# Redesigning a nanobody against acyl carrier protein

Our target was acyl carrier protein from Escherichia coli.

Target sequence: MVNREIVMDYILSWLQDLVENGVEIKPDSDLVNDLGLESIKVMDLLMMLEDRFDISIPINILLDVKTPAQLMETLLPWLENK

Starting nanobody: QVQLQESGGGLVQAGGSLRLSCAASGRDFNKYNLGWFRKAPGKEREFVAAIMRVTGRTYYADSVKGRFAFSRDNAKNTVYLQMNSLKPEDTAVYYCVAGKYVPLDSFGEEDFDYWGQGTQVTVSS

Folding the sequences together gives this model.
Amino acid sequence: MVNREIVMDYILSWLQDLVENGVEIKPDSDLVNDLGLESIKVMDLLMMLEDRFDISIPINILLDVKTPAQLMETLLPWLENK
Amino acid sequence: QVQLQESGGGLVQAGGSLRLSCAASGRDFNKYNLGWFRKAPGKEREFVAAIMRVTGRTYYADSVKGRFAFSRDNAKNTVYLQMNSLKPEDTAVYYCVAGKYVPLDSFGEEDFDYWGQGTQVTVSS
Repeated sequence: MVNREIVMDYILSWLQDLVENGVEIKPDSDLVNDLGLESIKVMDLLMMLEDRFDISIPINILLDVKTPAQLMETLLPWLENK
Repeated sequence: QVQLQESGGGLVQAGGSLRLSCAASGRDFNKYNLGWFRKAPGKEREFVAAIMRVTGRTYYADSVKGRFAFSRDNAKNTVYLQMNSLKPEDTAVYYCVAGKYVPLDSFGEEDFDYWGQGTQVTVSS
């Protein structure tokens, strides 16, 4: 059973390790423009998520993801089918 | 590095109220979620409640939902657990806990890296 709120909190907790100190993180923050994440760090987050949940996510479904909320919505079907 | 200082335990009659405090400090305190576990005699440690650092969202065990409530004092990096309508079954040692990451299913002991010393709460009938 996957709780949308827990998935959001999970994503935000991992982003805190990747984002510079003092930068505020919100569900609607732009990963690149607001949080300053380079694509390589976003790939690191994805790999951690795949490892943590033992899932394999096609990279092409993540191409339009720009915010933590969008990431959560994109991942939910994969997490629920696990 | 997180240091946890808890207080507010004591003896209270059933139906009464008690407020627990947990002050967190340390270099990276601002990266941690805070929560409470409890250990009653003859039982395993039980998740009670957690508050998410980034969102402020709170999670409660079903056994305490509606009776316990979090609050926090951002200026002091302190959270409080308001415990109302206390029952003898709430008698336990209560531990303040801190963890960096959120589990996807349910909160267990392994999700929290730092534990306080515990404070005794005793609810008499």

Every structure and binding effect here was computed, and none has been tested by experiment.

## 1. Arg53, Tyr101 and Leu104

We begin with three replacements in the binder, numbered sequentially along its chain: Arg53 to Leu in CDR2, and Tyr101 to Phe and Leu104 to Met in CDR3. The starting design, our running best, could not be placed reliably on the target, so the old residues had no known partners.

With these replacements, the binder's predicted hold loosened. Its position stayed uncertain, so contacts could not tell us why.

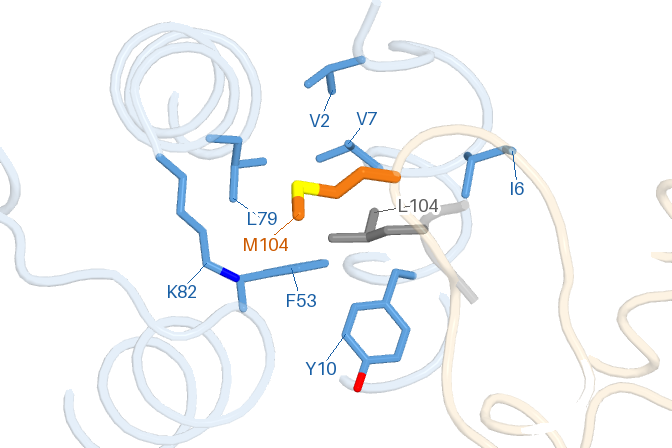
Binder Leu104 (old side chain, gray) to Met (new, orange), with target residues including Val7, Tyr10 and Phe53 in blue. The close-ups each come from a single predicted structure, whose polar contacts are dashed; a bond that most other predictions lack is treated as absent in the text.

## 2. Arg53, Tyr101 and Leu104

The same unplaced residues were changed again: Arg53 to Thr, Tyr101 to Glu and Leu104 to His.

This variant was predicted to be a worse binder than the running best. It traded positive charge for negative, which may suit an acidic target poorly, but no dependable pose backed that inference.

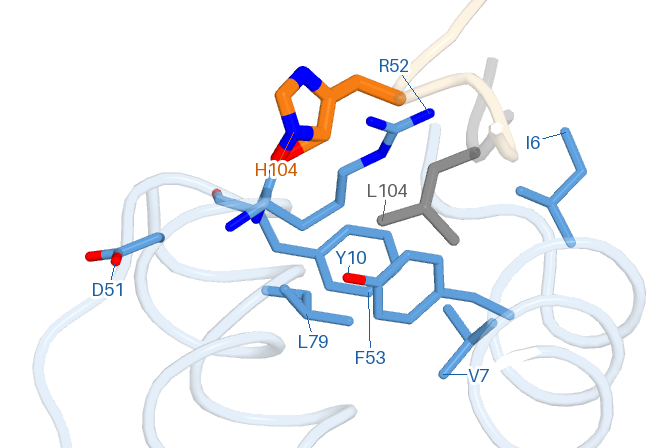
Binder Leu104 to His, with the target's Ile6, Tyr10 and Phe53.

## 3. Lys31 and Arg57

Next came Lys31 to Gln in CDR1 and Arg57 to Leu in CDR2, neither residue having an established contact.

The model suggested that the pair left affinity lower than before. The pose remained unresolved, though notice that both replacements removed a positive charge.

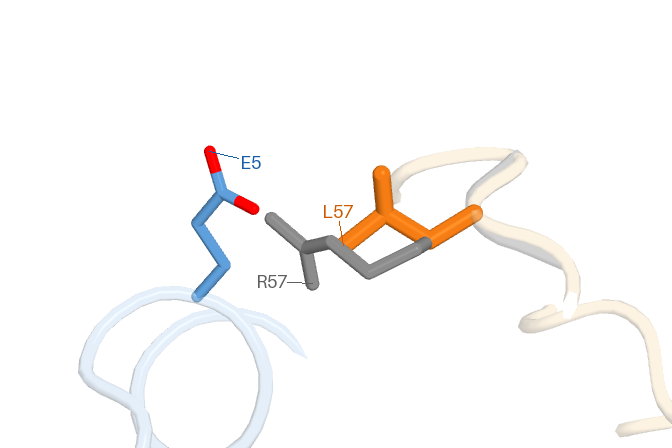
Binder Arg57 to Leu near the target's Glu5, with the old binder laid onto the new pose.

## 4. Tyr59, Tyr101 and Leu104

This variant combined Tyr59 to Leu in CDR2 with Tyr101 to Lys and Leu104 to Phe. What the originals touched was unknown.

Given these replacements, the model expected diminished binding. Two aromatic rings had gone and another had appeared, but without a settled interface we could not say which mattered.

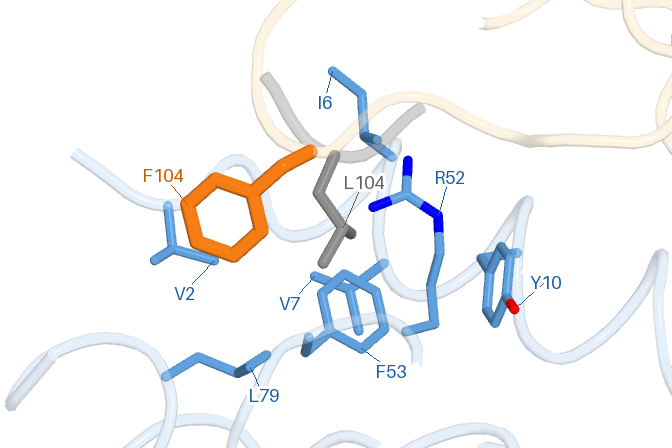
Binder Leu104 to Phe, with the target's Val7, Tyr10 and Phe53.

## 5. Tyr59 and Leu104

Here two residues with no assigned partners took beta-branched side chains: Tyr59 to Val and Leu104 to Ile.

The modelled hold on the target loosened, and no convincing pose emerged. Losing tyrosine's ring and hydroxyl was the larger chemical change, although the pair could not be separated.

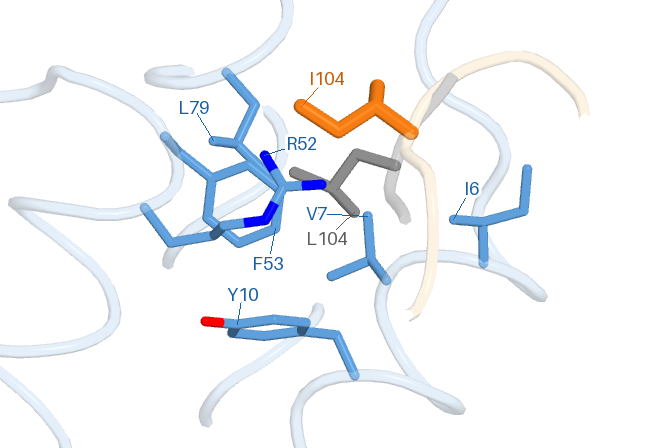
Binder Leu104 to Ile, with the target's Val7, Tyr10 and Phe53.

## 6. Tyr101, Val102 and Asp105

Now consider CDR3 alone, its contacts still undefined, with Tyr101 to Asn, Val102 to Leu and Asp105 to Asn.

The variant was computed to bind less well than the running best, again without a clear placement. Removing a negative charge was not enough in this combination.

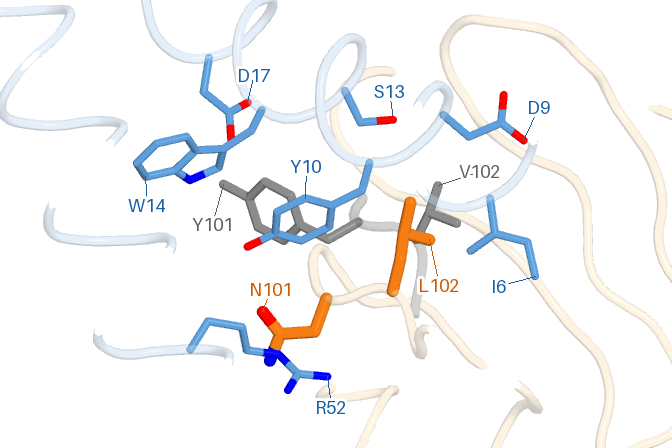
Binder Val102 to Leu and Tyr101 to Asn, with the target's Tyr10, Ser13, Trp14 and Asp17.

## 7. Arg53, Gly99 and Tyr101

The next replacements were Arg53 to Trp and, in CDR3, Gly99 to Ala and Tyr101 to Gln. We had no trustworthy contacts for the old residues.

The model put affinity lower than before. The variant brought a bulky ring to CDR2 and a less flexible residue to CDR3, but its uncertain pose left the loss unexplained.

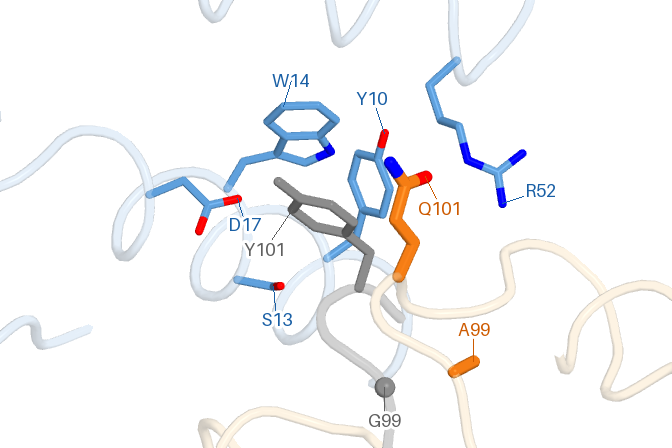
Binder Tyr101 to Gln and Gly99 to Ala, with the target's Ser13, Trp14 and Asp17.

## 8. Tyr59, Tyr101 and Leu104

At three positions whose partners remained unknown, we then had Tyr59 to His, Tyr101 to Ile and Leu104 to Tyr.

Given this set, the expected binding was diminished. Histidine kept a ring and hydrogen-bonding capacity, with shorter reach, but there was no reliable interface in which to judge it.

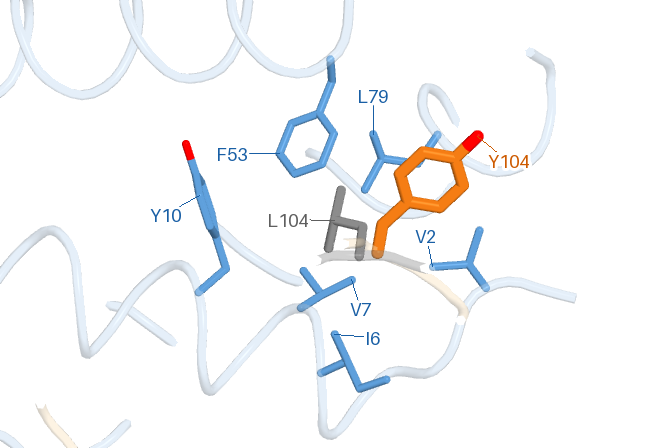
Binder Leu104 to Tyr, with the target's Ile6, Tyr10 and Phe53.

## 9. Met52 and Tyr59

Both replacements here fell in CDR2, at residues still unplaced: Met52 to His and Tyr59 to Lys.

With these, the predicted hold loosened and the pose stayed doubtful. Adding positive charge, then, was apparently no general recipe.

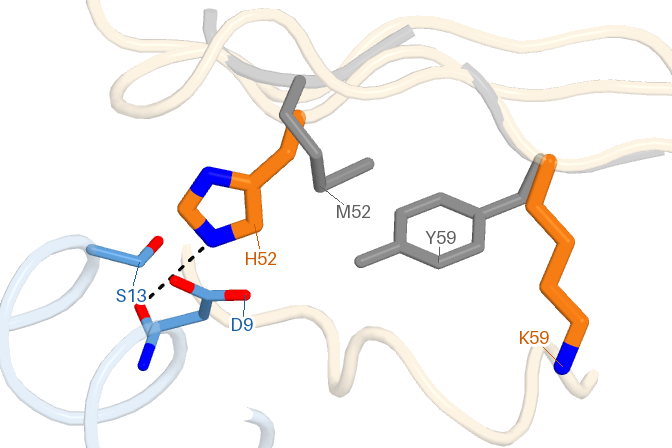
Binder Tyr59 to Lys and Met52 to His near the target's Asp9 and Ser13, with the old binder laid onto the new pose.

## 10. Arg53, Tyr59 and Tyr101

Then came Arg53 to Lys, Tyr59 to His and Tyr101 to Lys, again with no known contacts beforehand.

The variant was a worse predicted binder than the running best, with no firm placement to explain it. Every variant that replaced Tyr59 had lost ground, though always alongside other changes.

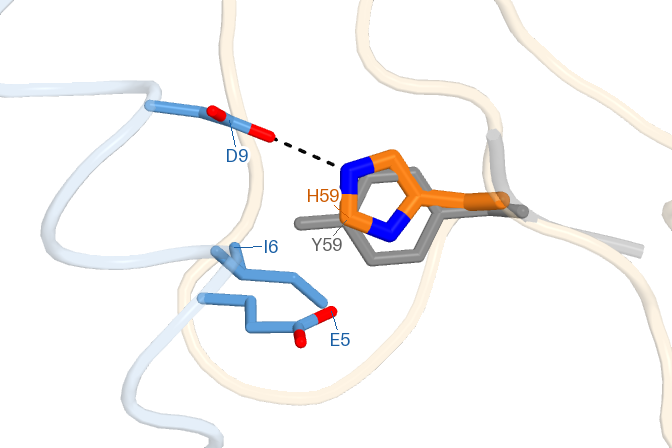
Binder Tyr59 to His, with the target's Glu5, Ile6 and Asp9.

## 11. Thr55 and Lys100

This variant carried Thr55 to Ser in CDR2 and Lys100 to Arg in CDR3. Neither old residue had a defined partner.

The model suggested that the pair left affinity higher than before. Both were carried forward in the new running best.

Now we could read an interface. The binder's Ser55 hydrogen-bonded to the target's Asp9, and its Arg100 formed a salt bridge with the target's Asp17, both on one helix. Serine may have positioned its hydroxyl more easily without threonine's methyl, while arginine's broad guanidinium group pairs well with a carboxylate. Either or both could have mattered.

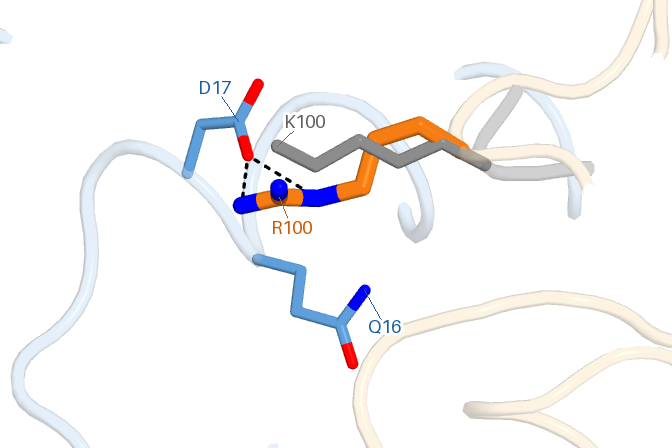
Binder Lys100 to Arg, with the target's Gln16 and Asp17.

## 12. Arg57, Arg100 and Val102

Next were Arg57 to Asn, Arg100 to Tyr and Val102 to Gln. Arg57 had rested against the target's Glu5 and made a salt bridge with its Asp9, while Arg100 paired with its Asp17. Val102 had nestled among the target's Ile6, Asp9, Tyr10 and Ser13, with a backbone hydrogen bond to that serine.

Given these replacements, the model expected greatly diminished binding, and the running best stood.

The well-defined pose was gone. Removing the arginines' charges while putting a polar amide into a partly hydrophobic spot probably undermined several anchors at once.

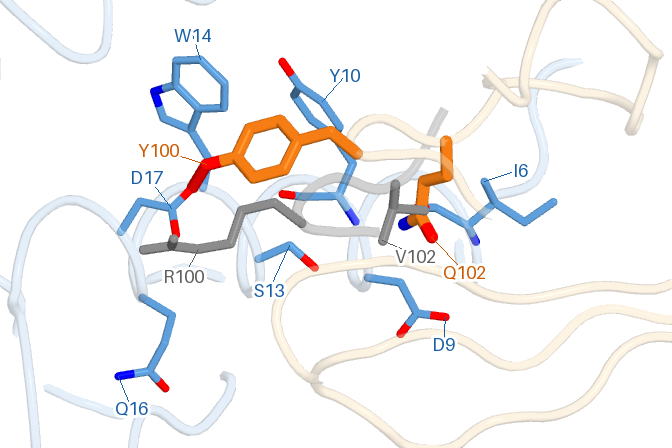
Binder Val102 to Gln and Arg100 to Tyr, with the target's Asp9, Tyr10, Ser13 and Asp17.

## 13. Arg53, Gly99 and Tyr101

Here we had Arg53 to Ser, Gly99 to Met and Tyr101 to Lys. Arg53 had only grazed the target's Gln16, and Gly99 had no consistent contact. Tyr101 had lain against the target's Ser13, Trp14 and Asp17, hydrogen-bonding to the aspartate.

With these replacements, the predicted hold tightened greatly, and all three entered the running best.

Ser53 hydrogen-bonded to the target's Gln16, against which the binder's Lys31 now also rested. Lys101 kept contact with the target's Ser13 and Trp14 and made a salt bridge with its Asp17. Lysine plausibly suited this spot by offering a hydrocarbon stem to the ring and a charged tip to the acid. Met99 made no lasting target contact, so its role was unclear.

Remember that Lys101 had appeared in variants 4 and 10, which lacked Ser55 and Arg100 and had lost Tyr59. Its value may have depended on that context.

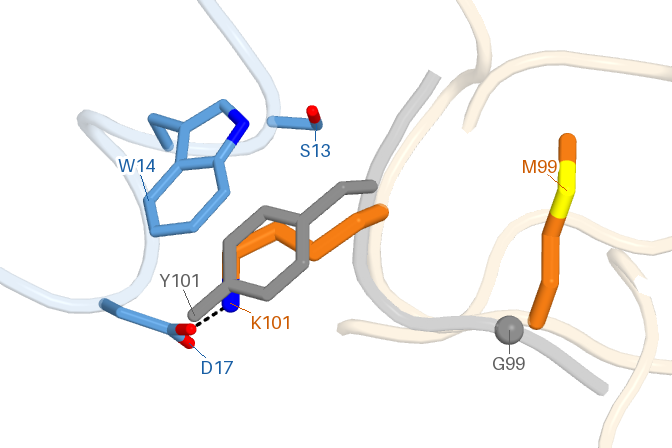
Binder Tyr101 to Lys and Gly99 to Met, with the target's Ser13, Trp14 and Asp17.

## 14. Asn30, Leu34 and Leu104

This variant joined Asn30 to Ser and Leu34 to Met, both in CDR1, with Leu104 to Ile. Asn30 had brushed the target's Gln16, Leu34 had no regular target contact, and Leu104 had leaned on the target's Tyr10 and Phe53.

The variant was predicted to be a better binder than the running best, and took its place with all three replacements.

Ser30 still only brushed Gln16, and Met34 gained no steady partner. Ile104 kept the aromatic contacts and also reached the target's Val7, while the binder's Tyr59 settled against the target's Glu5. Isoleucine's branching may have fitted this hydrophobic patch better, but it was never tested alone, and it had not rescued variant 5, where Tyr59 was missing.

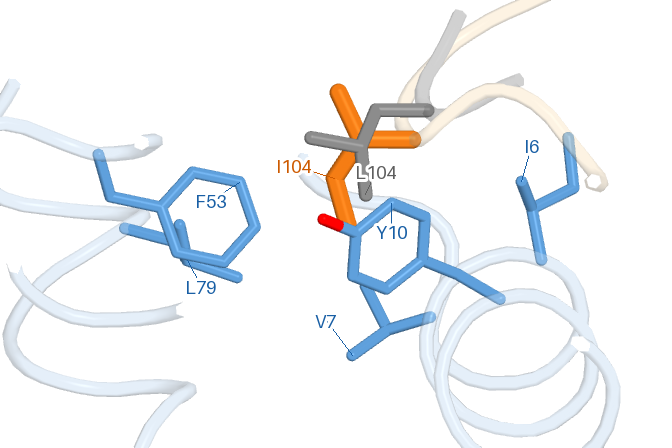
Binder Leu104 to Ile, with the target's Val7, Tyr10 and Phe53.

## 15. Arg100 and Asp105

Next came Arg100 to Gly and Asp105 to Lys. Arg100 had formed its salt bridge with the target's Asp17, and Asp105 had been in marginal contact with the target's Ile6.

The model suggested that this left affinity far lower than before, so neither was kept.

Gly100 merely skimmed the target's Ser13, and Lys105 remained marginal at Ile6. Beyond the salt bridge, the binder lost Val102's backbone hydrogen bond to Ser13 and Ile104's contact with the target's Val7. Removing the arginine may have unseated the loop, though Lys105 could have contributed.

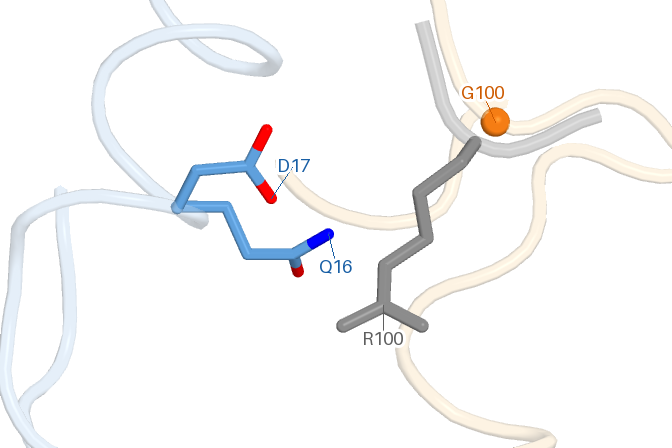
Binder Arg100 to Gly, with the target's Gln16 and Asp17.

## 16. Pro103 and Asp105

Here the CDR3 replacements were Pro103 to Glu and Asp105 to Tyr. Pro103 had lightly touched the target's Ile6 and Tyr10, and Asp105 its Ile6.

Given this pair, the model expected diminished binding, and the running best was retained.

Glu103 did gain a salt bridge with the target's Arg52, while Tyr105 just grazed the target's Phe53. These contacts did not explain the loss. Perhaps proline's rigidity had been helping to shape the loop.

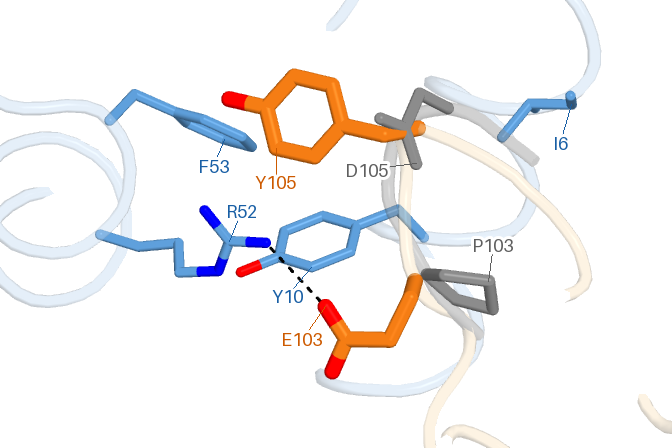
Binder Pro103 to Glu and Asp105 to Tyr, with the target's Ile6, Tyr10, Arg52 and Phe53.

## What the predictions favor

The overall best was variant 14, with a confidently modelled interface and far better predicted binding than the start. It carried Ser30, Met34, Ser53, Ser55, Met99, Arg100, Lys101 and Ile104.

Final design: QVQLQESGGGLVQAGGSLRLSCAASGRDFSKYNMGWFRKAPGKEREFVAAIMSVSGRTYYADSVKGRFAFSRDNAKNTVYLQMNSLKPEDTAVYYCVAMRKVPIDSFGEEDFDYWGQGTQVTVSS

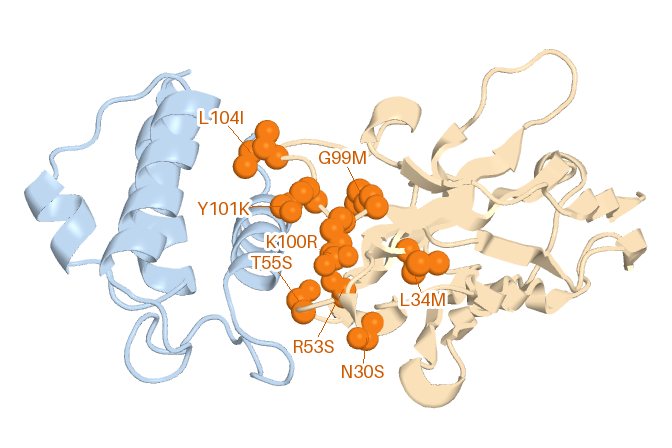
The whole final complex, with the target pale blue, the binder pale orange and side chains that differ from the start as orange spheres.

So what did this target want? The predictions favored a binder that followed the helix from the target's Glu5 to Asp17, meeting its acids with positive charges and hydroxyls. At Asp17, that meant the binder's Arg100 and Lys101. At Asp9, it meant the binder's Arg57, Ser55 and Tyr59, with Met52 alongside. Arg57 and Tyr59 also hydrogen-bonded to the target's backbone at Glu5.

Near the target's Gln16, the favored design used a small hydroxyl, Ser53, together with Lys31, which also hydrogen-bonded to the target's Asn21. Branched hydrophobic side chains completed the fit: the binder's Val54 against the target's Leu12, Gln16 and Ile25, Val102 against its Tyr10 and Ser13, and Ile104 against its Val7, Tyr10 and Phe53.

The predictions argued against giving up the binder's Arg57, Tyr59, Arg100 or Val102, or trading Pro103 for a peripheral salt bridge, although each was tested only in combination. They favored positive charge where it met an acid, with the surrounding fit preserved.